Substitutions in a minibinder against a bacterial HIT domain-containing protein

The target was a bacterial HIT domain-containing protein: MSDPRLSAASQEGSGQPSGEAPCGICRLHGDGEAAARDEILRQGPWLLRHHPRPAPLAGWLLLDARRHLGGPIDFQPDEAAAFGPMLQRCSALVRTLTGCGRVYVIAFGEGARHLHVHLIPRHGDDPASEAWRVADLYRAVASGERAAAPQRQVEELVDQARKLTAAWR

The starting minibinder was: MRYYRYEIDDDYYNDVYEFDVEKDGRRYTVYIMVLHERSTGDVTYAVQIIDDDTGELVFQFRKKRRN

A model of the two together, with the target as the first chain:
């Protein structure tokens, strides 16, 4: 059981004690199996990873703050200074990996309170990738209304992303 | 087989069971998913079998059970 990873959202919702019940993203950052599957890069205060399985789209990346913080109002100076450049590079990476025409940048805080910025390839001929619909793609996969991205495609894309970002260090 | 739980938002979470199947030299990923809606107790069961190389959804099943 490689852990749910809980995926980022796993510990939400229930009036957490002040400390740390560790949030799902914090837990994920310490999980070697999750990192082996999805993590692309840690650089400064930011961590880049592919959306976990079942993924709604190949090339849907997540840019996490490494520190547990809820959004830009909470940034420390180093986080704020690195955010724009990192966002720019990671968005360009999504376009390189997928060939998409545009990359949407979306952050919602309702499910998990640890900042994770979605970087989503918008393919002009795919209505499901339109801004207001794309946020529900994971629910559509979870309900069986939409197929998850093919696993080998995701694996190959993560491998390519790791190679392309190796020079960023 | 791997199991994990994915929180989607305050009202939905998804239990995911994932495993690989190999047949005739081809790899498929199987997802069995149980999507829970906390506010109603409703559950949606979904199964997908996906050819890992082509992306083809070769089998799907969905059923919602209302509480």
């Amino acid at each position: 059981m490689s852990d749910p990873r809980l995926s980022a959202a796993s510990q939400e919702g229930s009036g957490q004690p002040s400390g740390e019940a560790p949030c799902g993203i914090c837990r994920l950052h310490g999980d070697g199996e999750a990192a082996a599957r999805d993590e692309i890069l840690r650089q400064g205060p930011w961590l880049l990873r592919h959306h976990p399985r079942p993924a709604p789209l190949a090339g849907w990346l997540l840019l996490d703050a490494r520190r547990h913080l809820g959004g830009p109002i909470d940034f420390q100076p180093d986080e704020a200074a690195a955010f724009g450049p990192m966002l720019q590079r990671c968005s360009a990476l999504v376009r390189t990996l997928t060939g998409c025409g545009r990359v949407y940048v979306i952050a919602f805080g309702e499910g998990a309170r640890h900042l994770h910025v979605h970087l989503i390839p918008r393919h002009g001929d795919d209505p499901a990738s339109e801004a207001w619909r794309v946020a529900d793609l994971y629910r559509a996969v979870a309900s069986g209304e939409r197929a998850a991205a093919p696993q080998r495609q995701v694996e190959e894309l993560v491998d390519q992303a790791r190679k392309l970002t190796a020079a960023w260090r | 087989m791997r199991y994990y739980r994915y929180e989607i938002d305050d009202d939905y979470y998804n239990d995911v069971y994932e495993f690989d199947v190999e047949k005739d030299g081809r790899r498929y990923t199987v997802y069995i998913m149980v999507l829970h809606e906390r506010s109603t107790g409703d559950v949606t069961y979904a199964v997908q079998i996906i050819d890992d190389d082509t992306g083809e959804l070769v089998f799907q099943f969905r059923k919602k059970r209302r509480n």

All structures and binding changes came from a computational model, and none was measured.

1. The first round paired Y4F and D10S in the binder. The predicted outcome for binding, compared with the starting design, was a wash. Y4, on the first strand, had rested against target R53 and P54 and hydrogen-bonded to the R53 backbone. Phenylalanine, lacking the hydroxyl, lay against target G13 instead, while position 10 only grazed target E110 either way. The tyrosine's contacts therefore seemed dispensable, and the starting design stayed.

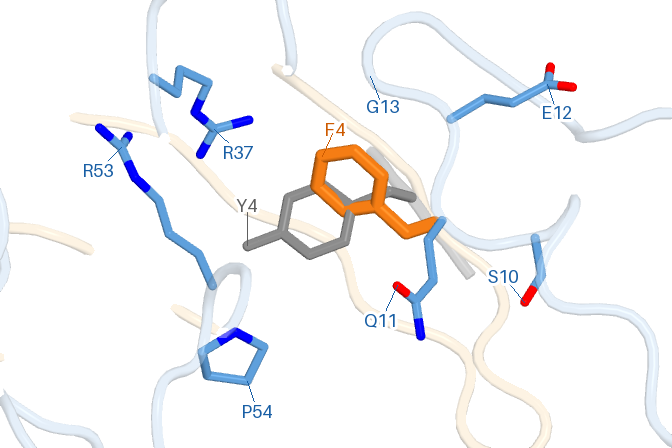
Binder substitution Y4F, with the old side chain gray, the new one orange, and target residues including G13, R53 and P54 blue. Only one of the repeated predictions is pictured each time, with dashes for its possible hydrogen bonds; the discussion ignores those that don't recur across predictions.

2. E7Q with D53S yielded a binder predicted to grip less firmly than the starting design. On the first strand, Q7 gave up a contact with target A9. In a loop, D53 had formed a salt bridge with target R152, which the neutral serine hardly reached. Losing that charge pair was a plausible cause, although the substitutions were not separated. Neither was kept.

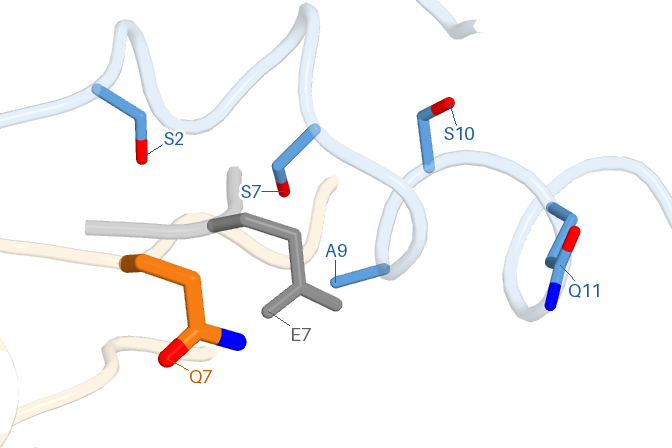
Binder substitution E7Q, with target S2, A9 and S10.

3. What G55L did to modelled binding was reduce it, so it was dropped. Leucine settled against target P150, which the loop glycine had only brushed, but binder M33 lost its contact with target A142. The extra nonpolar contact may have come at a cost to the fit elsewhere.

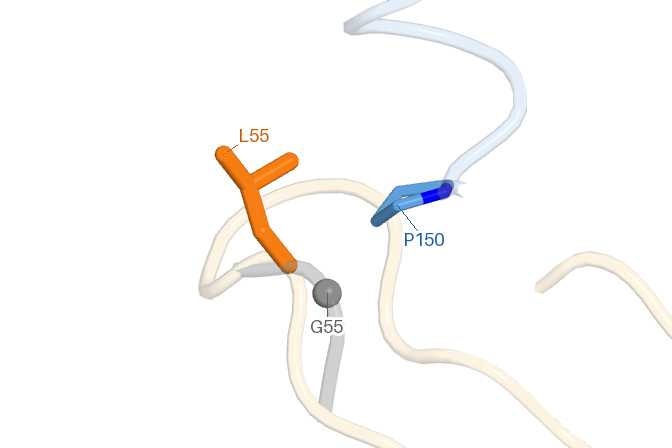
Binder substitution G55L, with target P150.

4. The expected effect of L35I with R62G was far weaker binding, and both were discarded. L35, on the third strand, had leaned on target A142 and S143 at the end of a helix, and R62, on the fifth, on target E145. The variant could not be placed reliably on the target. Isoleucine branches closer to the backbone, and glycine removes a side chain and tends to destabilize strands, so either could have contributed.

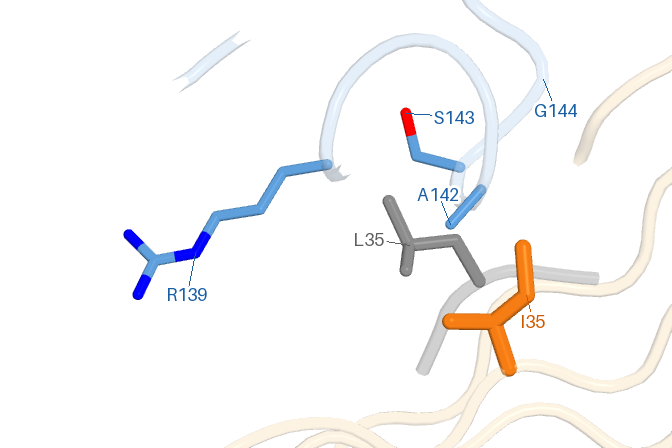
Binder substitution L35I, with target R139, A142 and S143.

5. Taken together, D52R and R62M appeared in the model to disfavor binding strongly. Loop residue D52 had only skimmed target P150 through Q153, whereas R52 formed a salt bridge with target E155. But M62 largely let go of target E145, the binder shifted, and its Y31, M33 and Q48 lost contacts with target A148, V141 and A147, respectively. The new charge pair apparently could not compensate, and neither substitution stayed.

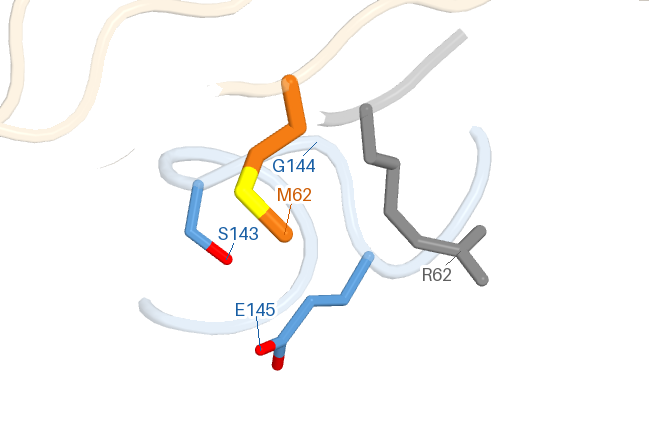
Binder substitution R62M, with target S143, G144 and E145.

6. R5H with L57I was predicted to make the binder neither tighter nor looser. Binder position 5, on the first strand, went from marginal contact to nothing steady. At loop position 57, isoleucine met target A147 as leucine had, suggesting that this small nonpolar patch accepted either shape. The starting design remained the best design so far.

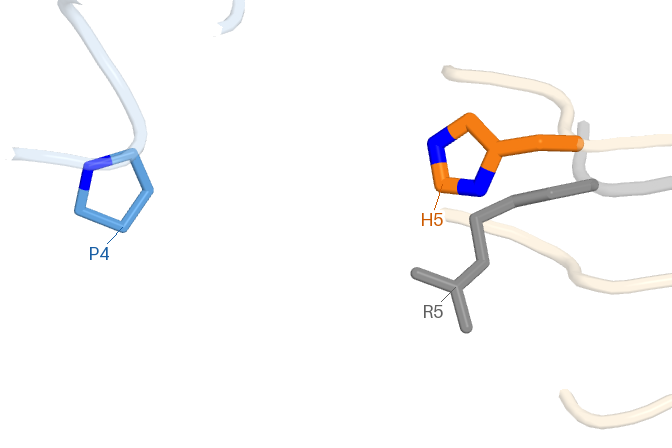
Binder substitution R5H, with target P4.

7. For E7R with D53E, the computed outcome was a draw, and neither was adopted. R7 exchanged the contact with target A9 for a hydrogen bond between its backbone and that of target S10. E53 preserved the salt bridge to target R152. Set beside round 2, this suggested that negative charge at position 53 mattered more than side-chain length.

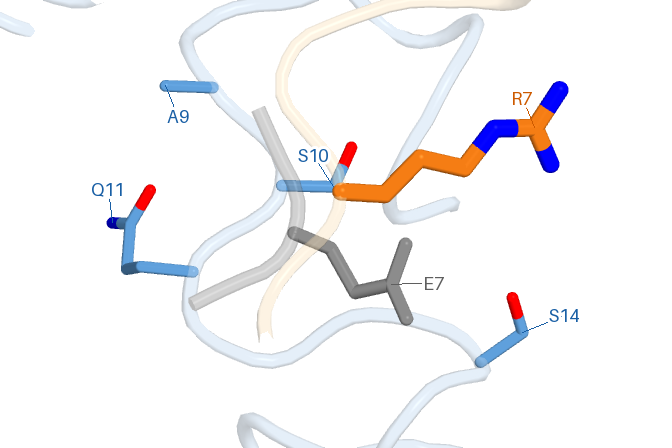
Binder substitution E7R, with target A9, S10 and Q11.

8. T44N with G55L yielded a binder expected to grip about as firmly as the best design so far. On the fourth strand, N44 touched target S143 as threonine had. L55 now reached target R152 as well as P150. Since G55L alone had fared worse, T44N may have offset its cost, though the contacts did not show how. The pair was set aside.

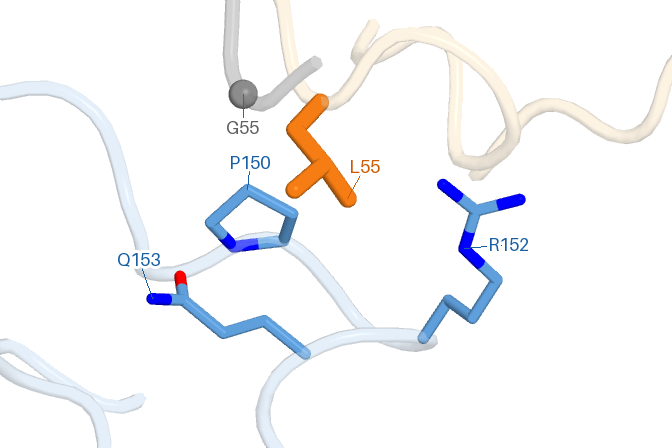
Binder substitution G55L, with target P150, R152 and Q153.

9. D52E did essentially nothing to predicted binding and was not retained. Where aspartate had made little contact, the longer E52 lay against target P150 and Q151 and hydrogen-bonded with target Q151 and R152. Meanwhile, binder D53 lost its salt bridge to R152, so the gains and the loss may have cancelled.

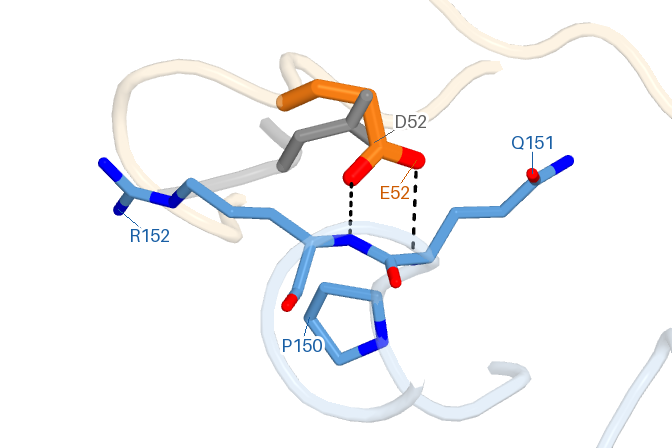
Binder substitution D52E, with target P150, Q151 and R152.

10. The predicted effect of Y4Q with Q60R was stronger binding. Q4 gave up the tyrosine's hold on target R53 and P54 and found no steady partner. On the fifth strand, Q60 had scarcely reached target G144, whereas R60 hydrogen-bonded to its backbone and lay against target E145, an acidic neighbor that plausibly suited arginine. The binder also shifted, bringing its Y6 onto target P52 and breaking the salt bridge from its D9 to target R139. Neither substitution could be credited alone, and both were carried forward.

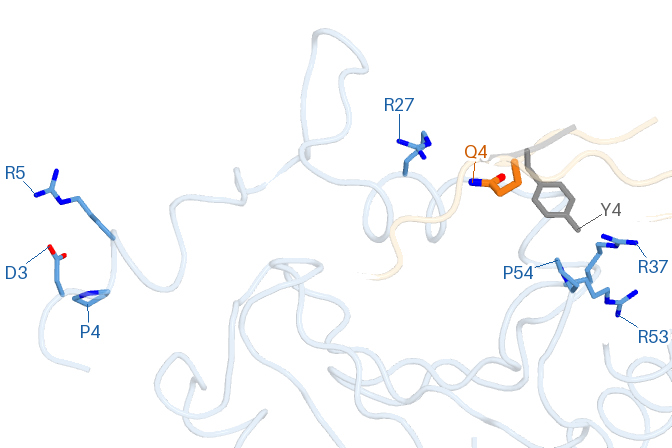
Binder substitution Y4Q, with target R37, R53 and P54.

11. Taken as a pair, T44I and L57V appeared to favor modelled binding, and both joined the best design so far. Their target partners stayed the same, S143 for position 44 and A147 for position 57. Elsewhere, binder R2 gained contact with target E33, and binder R60 lost its hydrogen bond to target G144. Better nonpolar fit, or isoleucine's preference for strands, might have helped, but the contacts left the reason open.

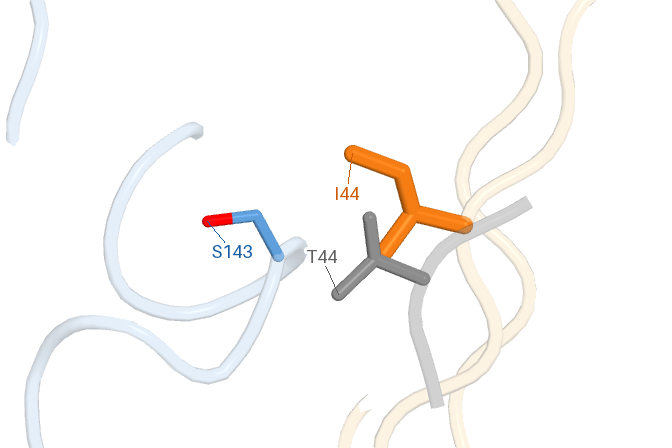
Binder substitution T44I, with target S143.

12. D53N was predicted to make a looser binder than the best design so far, and aspartate stayed. Asparagine still touched target R152, but offered a hydrogen bond in place of the salt bridge. Because this lone substitution removed the charge while nearly preserving the shape, it gave the clearest sign that position 53 needed an acid.

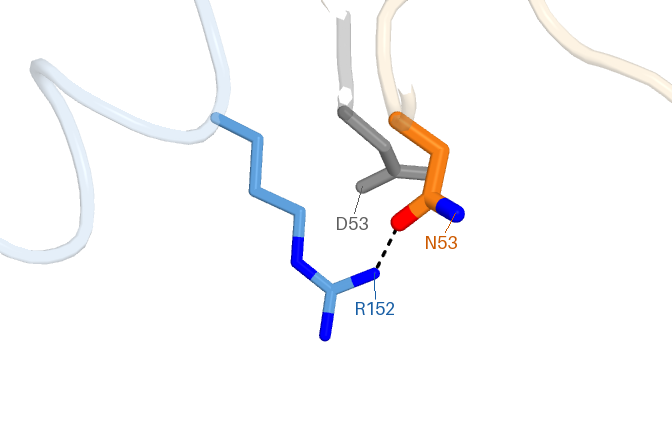
Binder substitution D53N, with target R152.

13. The computed outcome for M33R with G55F, against the best design so far, was a large loss. M33, on the third strand, had sat against target V141 and A142, while G55 had just skirted target P150. No dependable bound arrangement emerged for the variant. A charge facing that nonpolar helix surface, or a bulky ring in the loop, could have been responsible. Both were rejected.

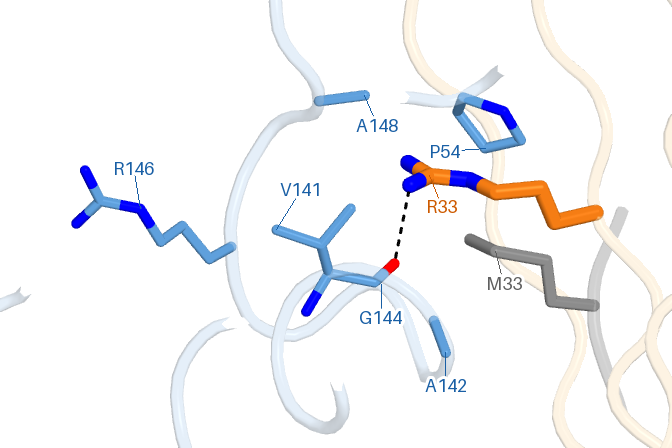
Binder substitution M33R, with target P54, V141 and A142.

14. V43E yielded a binder predicted to grip more firmly, and it was carried forward. Neither valine nor glutamate at this fourth-strand position touched the target steadily, so direct contact did not explain the gain. Elsewhere, binder R2 lost contact with target R37 and formed a salt bridge with target D31, while binder N14 and T29 met target Y138 and Q151, respectively. The benefit may thus have been indirect.

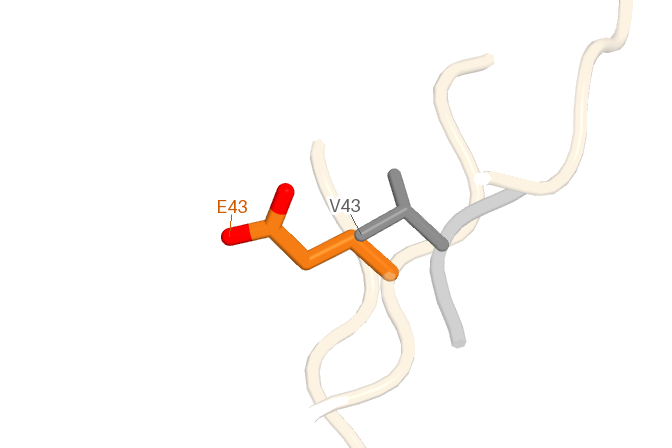
Binder substitution V43E, with no target residue near enough to be drawn.

15. What L35Y with R62S did to expected binding was weaken it, so neither was kept. L35 had spanned target R139, A142 and S143, but the larger tyrosine missed S143. By this stage, R62 had a hydrogen bond to the target S143 backbone and a salt bridge with target E145, and serine made neither. Binder D20 also lost a salt bridge to target R53. A poorer hold around the helix end was a likely cause, though the blame could not be divided.

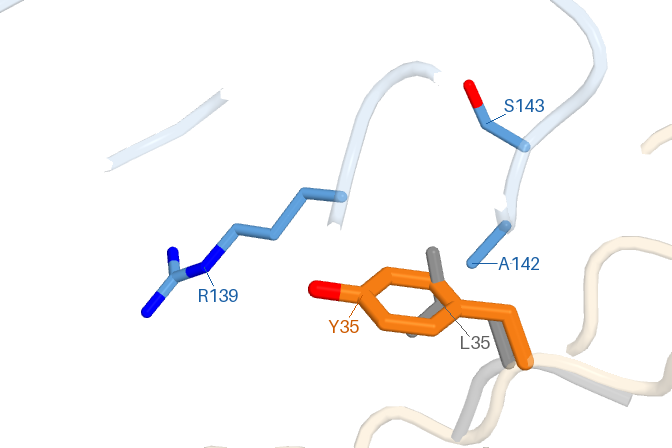
Binder substitution L35Y, with target R139, A142 and S143.

16. Taken on its own, D52R appeared to disfavor predicted binding and was dropped. The backbone of D52 had hydrogen-bonded to that of target R152, whereas R52 held no lasting contact. The binder shifted, its Y6 lost a hydrogen bond to target R53, and its Y6 and N14 both left target Y138. Since glutamate had been tolerated here, repulsion from target R152 was a reasonable inference.

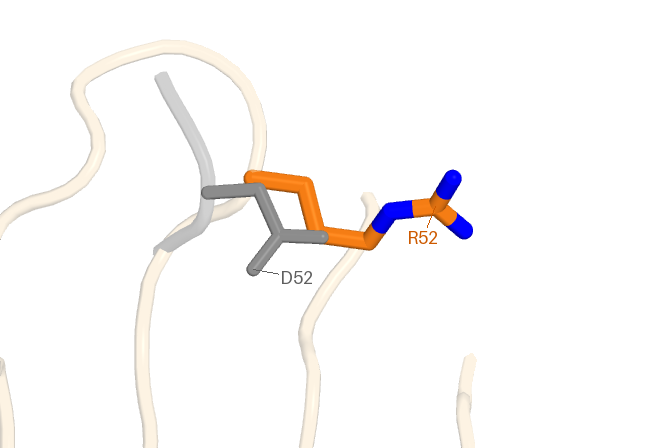
Binder substitution D52R, with the old binder laid onto the new pose and no target residue near enough to be drawn.

The best design overall came from round 14 and carried Y4Q, V43E, T44I, L57V and Q60R. It was predicted to bind far better than the start, with a confidently modelled interface.

Its sequence was: MRYQRYEIDDDYYNDVYEFDVEKDGRRYTVYIMVLHERSTGDEIYAVQIIDDDTGEVVFRFRKKRRN

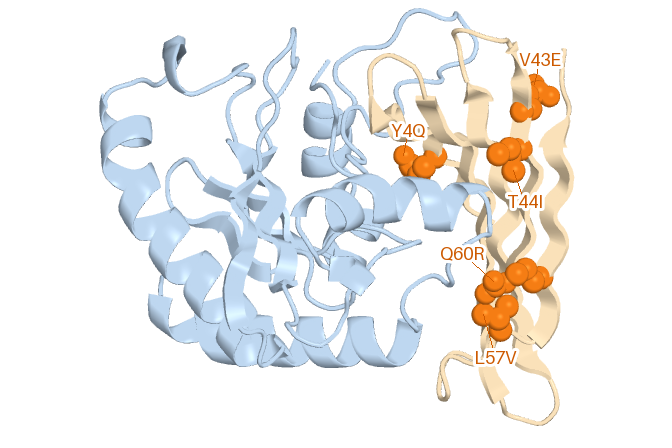
The whole final complex, with the target pale blue, the binder pale orange, and side chains that differ from the start as orange spheres.

The predictions favored matched charges around a largely nonpolar center. The best-supported preference was an acid at binder position 53, facing target R152. In the final model, binder E18 and D20 also paired with target R53, binder R2 with target D31 and E33, binder R27 with target E155, and binder R62 with target E145.

In the center, the favored design set nonpolar M33, L35 and I44 against the target helix around A142 and S143, and I50 and V57 against target A148 and A147. Binder Y6 and Y31 laid aromatic rings along target P52 to P54, and binder Q48 hydrogen-bonded to the target backbone, although those three positions were never varied. Q4, E43 and R60 arrived with predicted gains, yet had no steady contacts in the final model.

The predictions argued against neutralizing binder position 53, placing arginine at 52, or adding bulk at 55, which never brought a gain. Less certainly, because these substitutions came only in pairs, they favored keeping position 33 uncharged, leucine at 35 and arginine at 62.